# Nanobody design against a Burkholderiaceae KTSC domain-containing protein

Target sequence: MQPYRNVAGNSGVTAFEILRDGIRVRFADGRTYLYTYRESGRTHVEQMKQRARAGRGLSSYISQTHVPYADKTDRRHD

Starting nanobody, numbered sequentially like the target: QVQLVESGGGLVQPGRSLRLSCAASGYSISGNLFAWYRQAPGKQRELVASILGIDMTNYADSVKGRFTISRDNGKNTVYLQMNSLKPEDTAVYYCNVNGRGYWGQGTQVTVSS

In silico complex, binder last:
Amino acid sequence: MQPYRNVAGNSGVTAFEILRDGIRVRFADGRTYLYTYRESGRTHVEQMKQRARAGRGLSSYISQTHVPYADKTDRRHD
Amino acid sequence: QVQLVESGGGLVQPGRSLRLSCAASGYSISGNLFAWYRQAPGKQRELVASILGIDMTNYADSVKGRFTISRDNGKNTVYLQMNSLKPEDTAVYYCNVNGRGYWGQGTQVTVSS
Repeated sequence: MQPYRNVAGNSGVTAFEILRDGIRVRFADGRTYLYTYRESGRTHVEQMKQRARAGRGLSSYISQTHVPYADKTDRRHD
Repeated sequence: QVQLVESGGGLVQPGRSLRLSCAASGYSISGNLFAWYRQAPGKQRELVASILGIDMTNYADSVKGRFTISRDNGKNTVYLQMNSLKPEDTAVYYCNVNGRGYWGQGTQVTVSS
């Protein structure tokens, strides 16, 4: 995963990984969520990729739009 | 600057309930990840529960089914409802926002038979 820049300094997202048809997002509590075109919708995934690359707005997007995730890992991954 | 104030701890008998509150100041944005951690003497601080928005919640296995994290958007406050308390739940409970090295003072929970 690559680090989330957290430009505004007020996000709980720590890292992300861009996939062809999805995005993985890691949070400060150690949880990682997988969002895919199939489960989350293409529009949501592409909006999340834009915010992830920009380093701002990703956590707010997820919480405000209630993006459904495809999978959740309860352990931290490097 | 964000300030976090924990409250609601106390001494209770096993099987009883407590509700912890974490009042945050300096933030009103719902995009923040709030978490409760606990630390017992001689042990490492461990995650208890976390919440992003109103429905993206996570719990430690040891508290699933007994503890519920929630938030009140209007009061900028996060709650931890702790039911069916056990002596193993004895710890200082801390709230945290966004995983930073920023912690409240903590609130003591003691479960004693």

No experimental measurements were used; all structures and binding effects are computational predictions.

## Round 1: N58D

The N58D form of the binder was predicted to grip the target less tightly. In CDR2, N58 had packed against target R31 and hydrogen-bonded to target Y33 and K72. Aspartate formed salt bridges with R31 and K72, but lost the Y33 bond and sat near the like-charged target D29. The cost of placing a charge here may have outweighed the ion pairs.

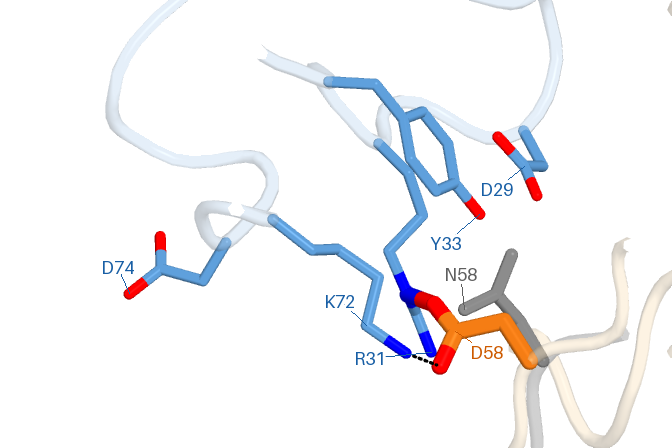
N58D near target D29, R31, Y33 and K72, with the old side chain gray, the new one orange and target residues blue. In every panel, a dashed line is a polar contact in that particular model; the text counts only contacts that most of the models share.

## Round 2: N98L

With N98L, modelled target binding was diminished. This CDR3 asparagine had hydrogen-bonded to the backbone of target N10 and G12. Leucine, whose side chain cannot do that, lay against target A28 and D29 instead, and binder R100 lost its bond to the target G9 backbone. The exposed backbone seemed to need a polar partner.

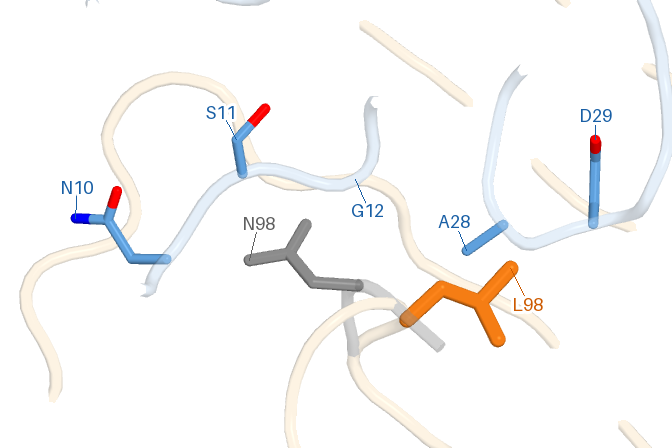
N98L with target N10, S11, G12, A28 and D29.

## Round 3: I29S/L33F

Under I29S/L33F, both in CDR1, the predicted interaction was essentially unaffected. Binder position 29 made no lasting contact either way. Binder L33 had rested on target A28 and D29, and phenylalanine also reached target G12 and F27. The wider contact brought the pair no net gain, so the starting design remained the template, the best design so far.

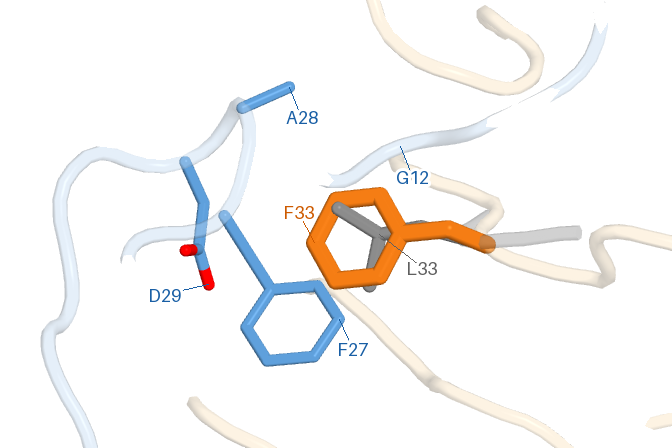
L33F with target G12, F27, A28 and D29.

## Round 4: L33F/Y59I

The L33F/Y59I variant probably bound less strongly, according to the prediction, and could not be placed reliably on the target. Binder Y59, in CDR2, had hydrogen-bonded through its backbone to target R31. Since L33F had been tolerated alongside I29S, suspicion fell on Y59I, whose branched side chain may have disturbed that backbone, but it was never tested alone.

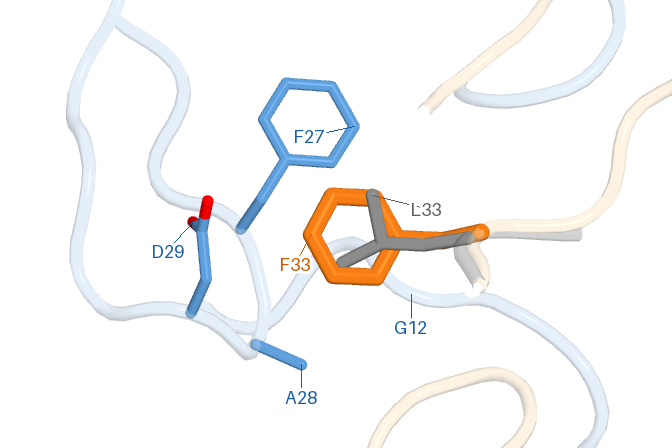
L33F beside target G12, F27, A28 and D29.

## Round 5: I29T

When I29T was tried, binding rose in the model, and this variant became the template. Isoleucine had made no persistent contact, and threonine only grazed target N10, so the contacts did not explain the gain. A smaller, polar residue may have suited this edge of CDR1.

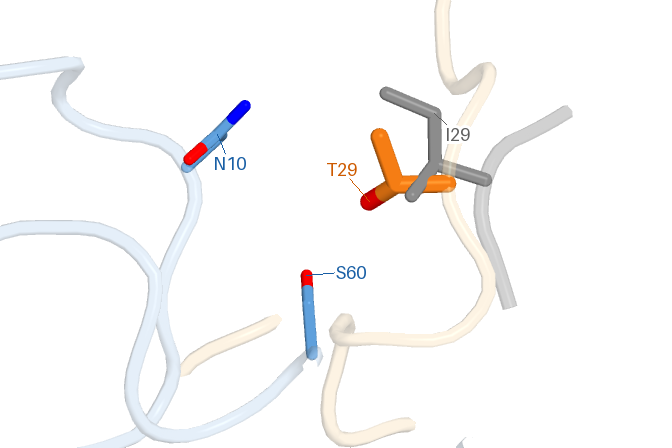
I29T with target N10 and S60.

## Round 6: S50Y

For S50Y, the predicted binding verdict was strongly unfavorable. Binder S50, in CDR2, had sat against target D29 and hydrogen-bonded to it, while the variant had no dependable pose. Tyrosine also carries a hydroxyl, but on a long, rigid ring that probably could not fit there.

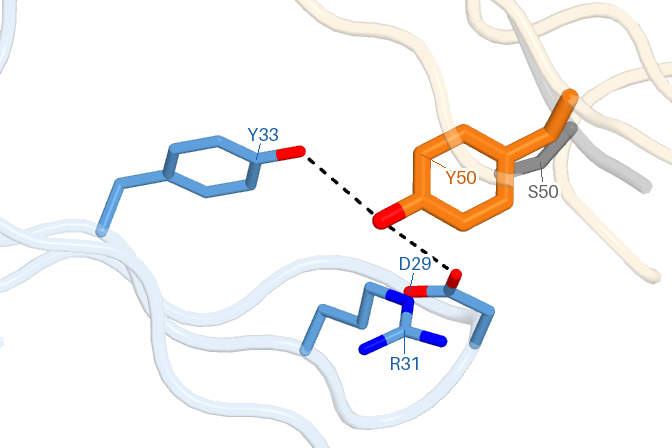
S50Y with target D29, R31 and Y33.

## Round 7: T29A/I54R

The T29A/I54R form was expected to grip about as tightly as the template, which was kept. Alanine gave up the faint touch on target N10. In CDR2, I54 had no regular partner, and arginine merely brushed target H66. Binder G31 gained a backbone bond to target S63, but both substituted positions appeared peripheral.

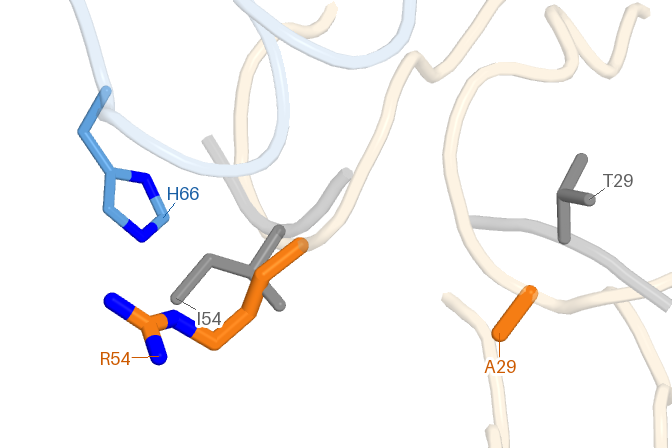
T29A/I54R near target H66, with the old binder laid onto the new pose.

## Round 8: S30A/L33H

With S30A/L33H, predicted binding was greatly diminished, and no reliable pose emerged. In CDR1, S30 had hydrogen-bonded to the target helix, at S63 through its backbone and also at Q64. Alanine removed its hydroxyl, while histidine put a polar ring where leucine had covered target A28 and D29. Either change could have been responsible.

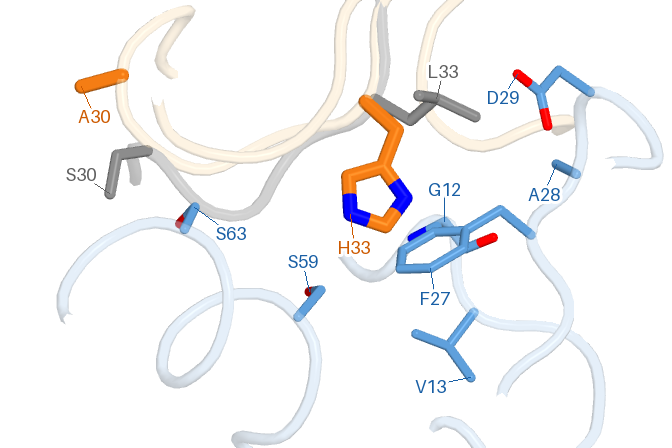
S30A/L33H near target G12, F27, A28, D29 and S63, with the variant laid onto the earlier design's pose.

## Round 9: G99D

Under G99D, the modelled interaction was heavily disfavored, leaving the binder's placement uncertain. This CDR3 glycine had only skimmed target A28. Aspartate may have crowded that loop, brought negative charge too near target D29, or strained a backbone shape that needed glycine.

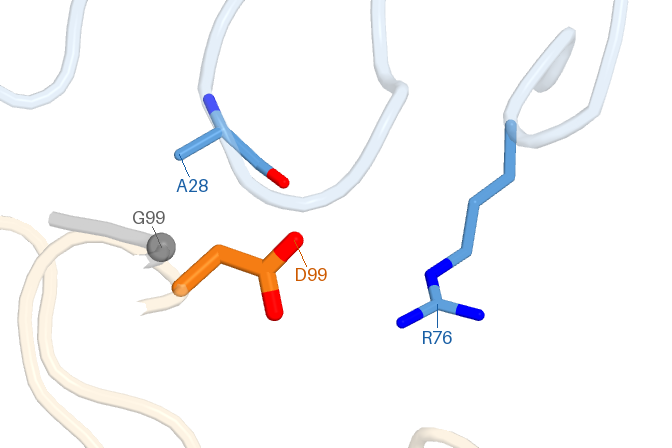
G99D with target A28 and R76.

## Round 10: G53I/I54G

The G53I/I54G variant was predicted to bind much less strongly. In CDR2, G53 had lightly touched target S63; isoleucine packed against target F27, I62 and S63, while the new G54 just reached S63. However, binder S30 lost its hydrogen bond to target Q64, and binder G31 its bond to target S59. The reshaped CDR2 apparently gained packing at the expense of CDR1's hold on the helix.

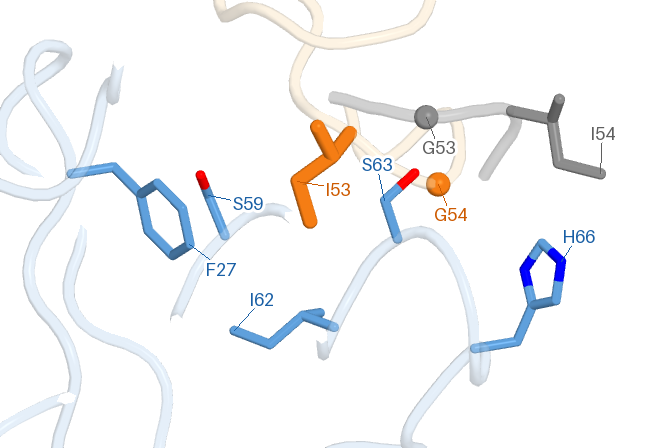
G53I/I54G with target F27, S59, I62, S63 and H66.

## Round 11: T29N/L52Q

When T29N/L52Q was tried, binding dropped sharply in the model. Binder N29 made only glancing contact with target N10 and S60. In CDR2, L52 had packed against target F27 and S63. Glutamine kept the F27 contact and hydrogen-bonded to S63, but binder S30 lost its bond to target Q64. A polar amide against the aromatic ring was a plausible cause, though the substitutions were not separated.

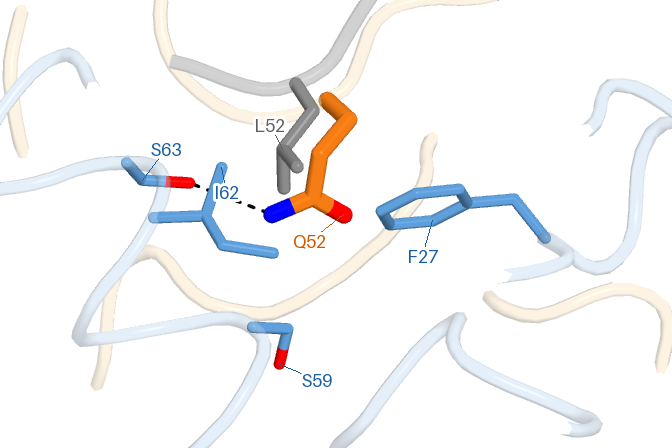
L52Q with target F27, S59, I62 and S63.

## Round 12: S30T/N98Q

For S30T/N98Q, the computed verdict was strongly unfavorable, with no trustworthy pose. Both substitutions preserved the polar group but changed its geometry. Threonine added a methyl where serine had met target S63 and Q64, and glutamine lengthened the side chain that had bonded to the target N10 and G12 backbone. At least one site probably needed a precise fit.

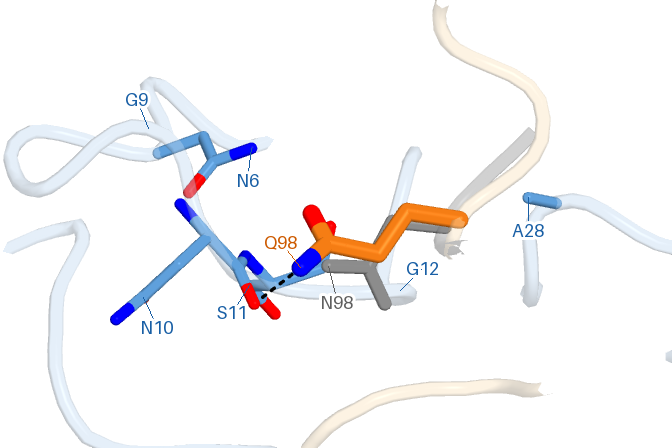
N98Q with target G9, N10, S11 and G12.

## Round 13: T29S/M56L

The T29S/M56L form was predicted to grip more tightly and became the template. Binder S29 had no sustained contact. In CDR2, M56 had lain against target F27 and Y33, whereas leucine met target Y33 and Y69. Binder L52 also reached target I62, and binder G31 gained a backbone bond to target S63. A better fit to this hydrophobic patch may have helped, though neither substitution was isolated.

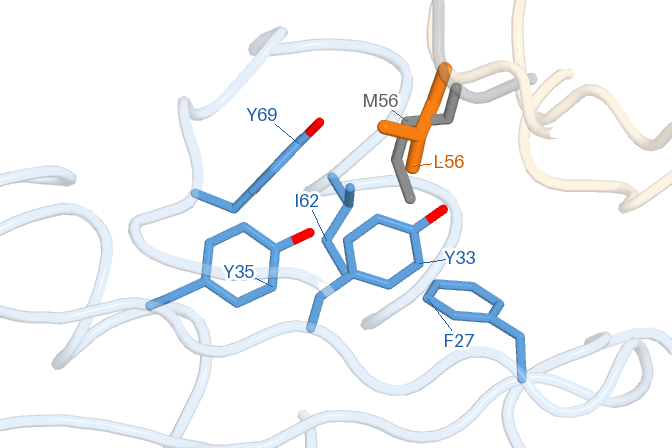
M56L with target F27, Y33, I62 and Y69.

## Round 14: L52I/L56M

With L52I/L56M, modelled binding was roughly preserved, and the template stayed. Binder I52 kept target F27 but lost I62 and S63. Binder M56 covered target F27, Y33 and I62 while leaving Y69. The two positions seemed to share one greasy surface, with one making up for the other.

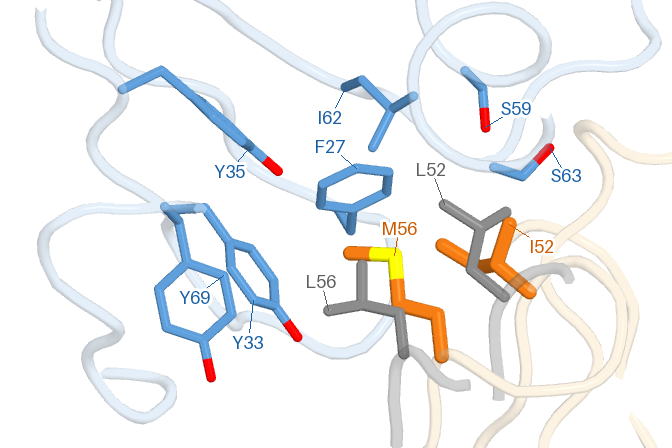
L52I/L56M with target F27, Y33, I62, S63 and Y69.

## Round 15: S30T/L33P

Under S30T/L33P, the predicted interaction was strongly disfavored, and the pose was unresolved. Threonine again replaced the serine that bonded to target Q64. Proline removed leucine's reach toward target A28 and D29, along with a backbone NH, and may have distorted CDR1. Both S30T variants had fared poorly, but each carried another suspect substitution.

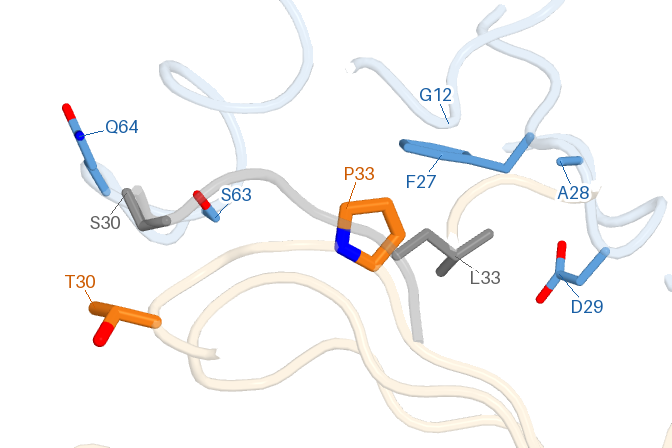
S30T/L33P near target A28, D29, S63 and Q64, with the variant laid onto the earlier design's pose.

## Round 16: N58E

The N58E variant was computed to bind far less strongly. Asparagine had hydrogen-bonded to target R31, Y33 and K72; glutamate kept the Y33 bond and formed salt bridges with the other two. Nearby, binder L52 lost target I62 and binder L56 lost target Y33, although CDR1 gained some contacts. Both acids had now lost to the neutral amide, suggesting that the salt bridges did not repay the cost of stripping water from a carboxylate.

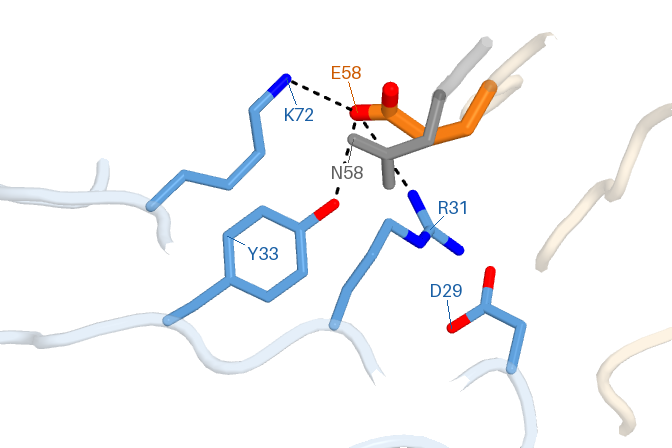
N58E with target D29, R31, Y33 and K72.

## Round 17: I54Y/L56W

When I54Y/L56W was tried, binding rose in the model, making this the new template. Binder Y54, like isoleucine, found no stable partner. Binder L56 had touched target Y33 and Y69, while tryptophan spanned target F27, Y33, I62 and Y69. Binder G31 traded its bond to target S63 for one to the target G12 backbone, and binder N98 lost its bond to target N10. The broad indole plausibly suited this aromatic patch, but a contribution from I54Y could not be excluded.

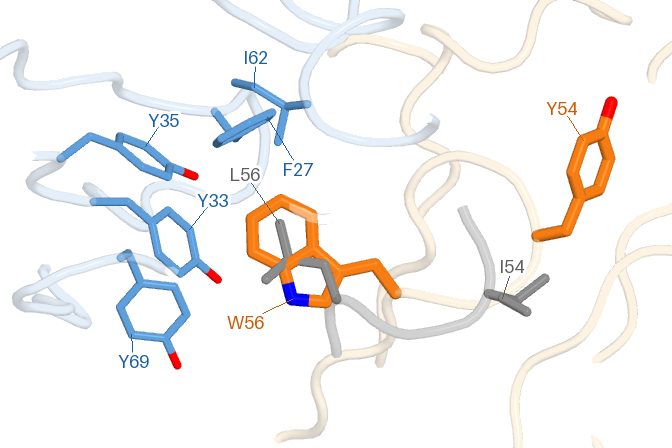
I54Y/L56W with target F27, Y33, I62 and Y69.

## The resulting design

The best design came from round 17 and carried I29S/I54Y/M56W relative to the start. It was predicted to bind far better than the starting nanobody, with a confidently modelled interface.

Final sequence: QVQLVESGGGLVQPGRSLRLSCAASGYSSSGNLFAWYRQAPGKQRELVASILGYDWTNYADSVKGRFTISRDNGKNTVYLQMNSLKPEDTAVYYCNVNGRGYWGQGTQVTVSS

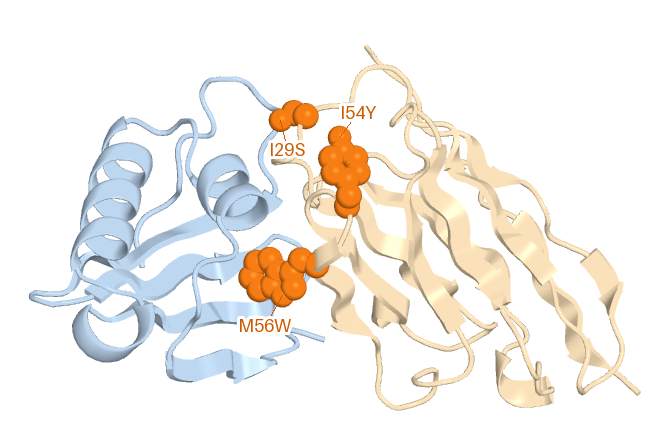
The final complex, with the target pale blue, the binder pale orange and side chains that differ from the start as orange spheres.

## What the predictions favored

The predictions favored hydrophobic cover for target F27, Y33, I62 and Y69, best supplied by binder L52 and W56. Around target A28 and D29, they favored a small hydrogen-bonding serine at binder 50 and leucine, or possibly phenylalanine, at binder 33. Framework residue L47, never varied, also rested on target D29.

The polar sites preferred short, neutral side chains: binder N58 for target R31, Y33 and K72, binder N98 for the target backbone around G12, and probably binder S30 for target Q64. Backbone bonds from binder G31, N32 and Y59 completed the interface. Binder positions 29 and 54 were more permissive, with small polar residues at 29 in every improved design.

On these predictions, the substitutions to avoid were acids at binder 58 or 99, tyrosine at 50 and leucine at 98. Changes to binder S30, G53 or Y59, histidine or proline at 33, and glutamine at 52 or 98 were also suspect, though seen only in pairs. Added salt bridges or packing did not by themselves improve predicted binding, particularly when existing hydrogen bonds were lost.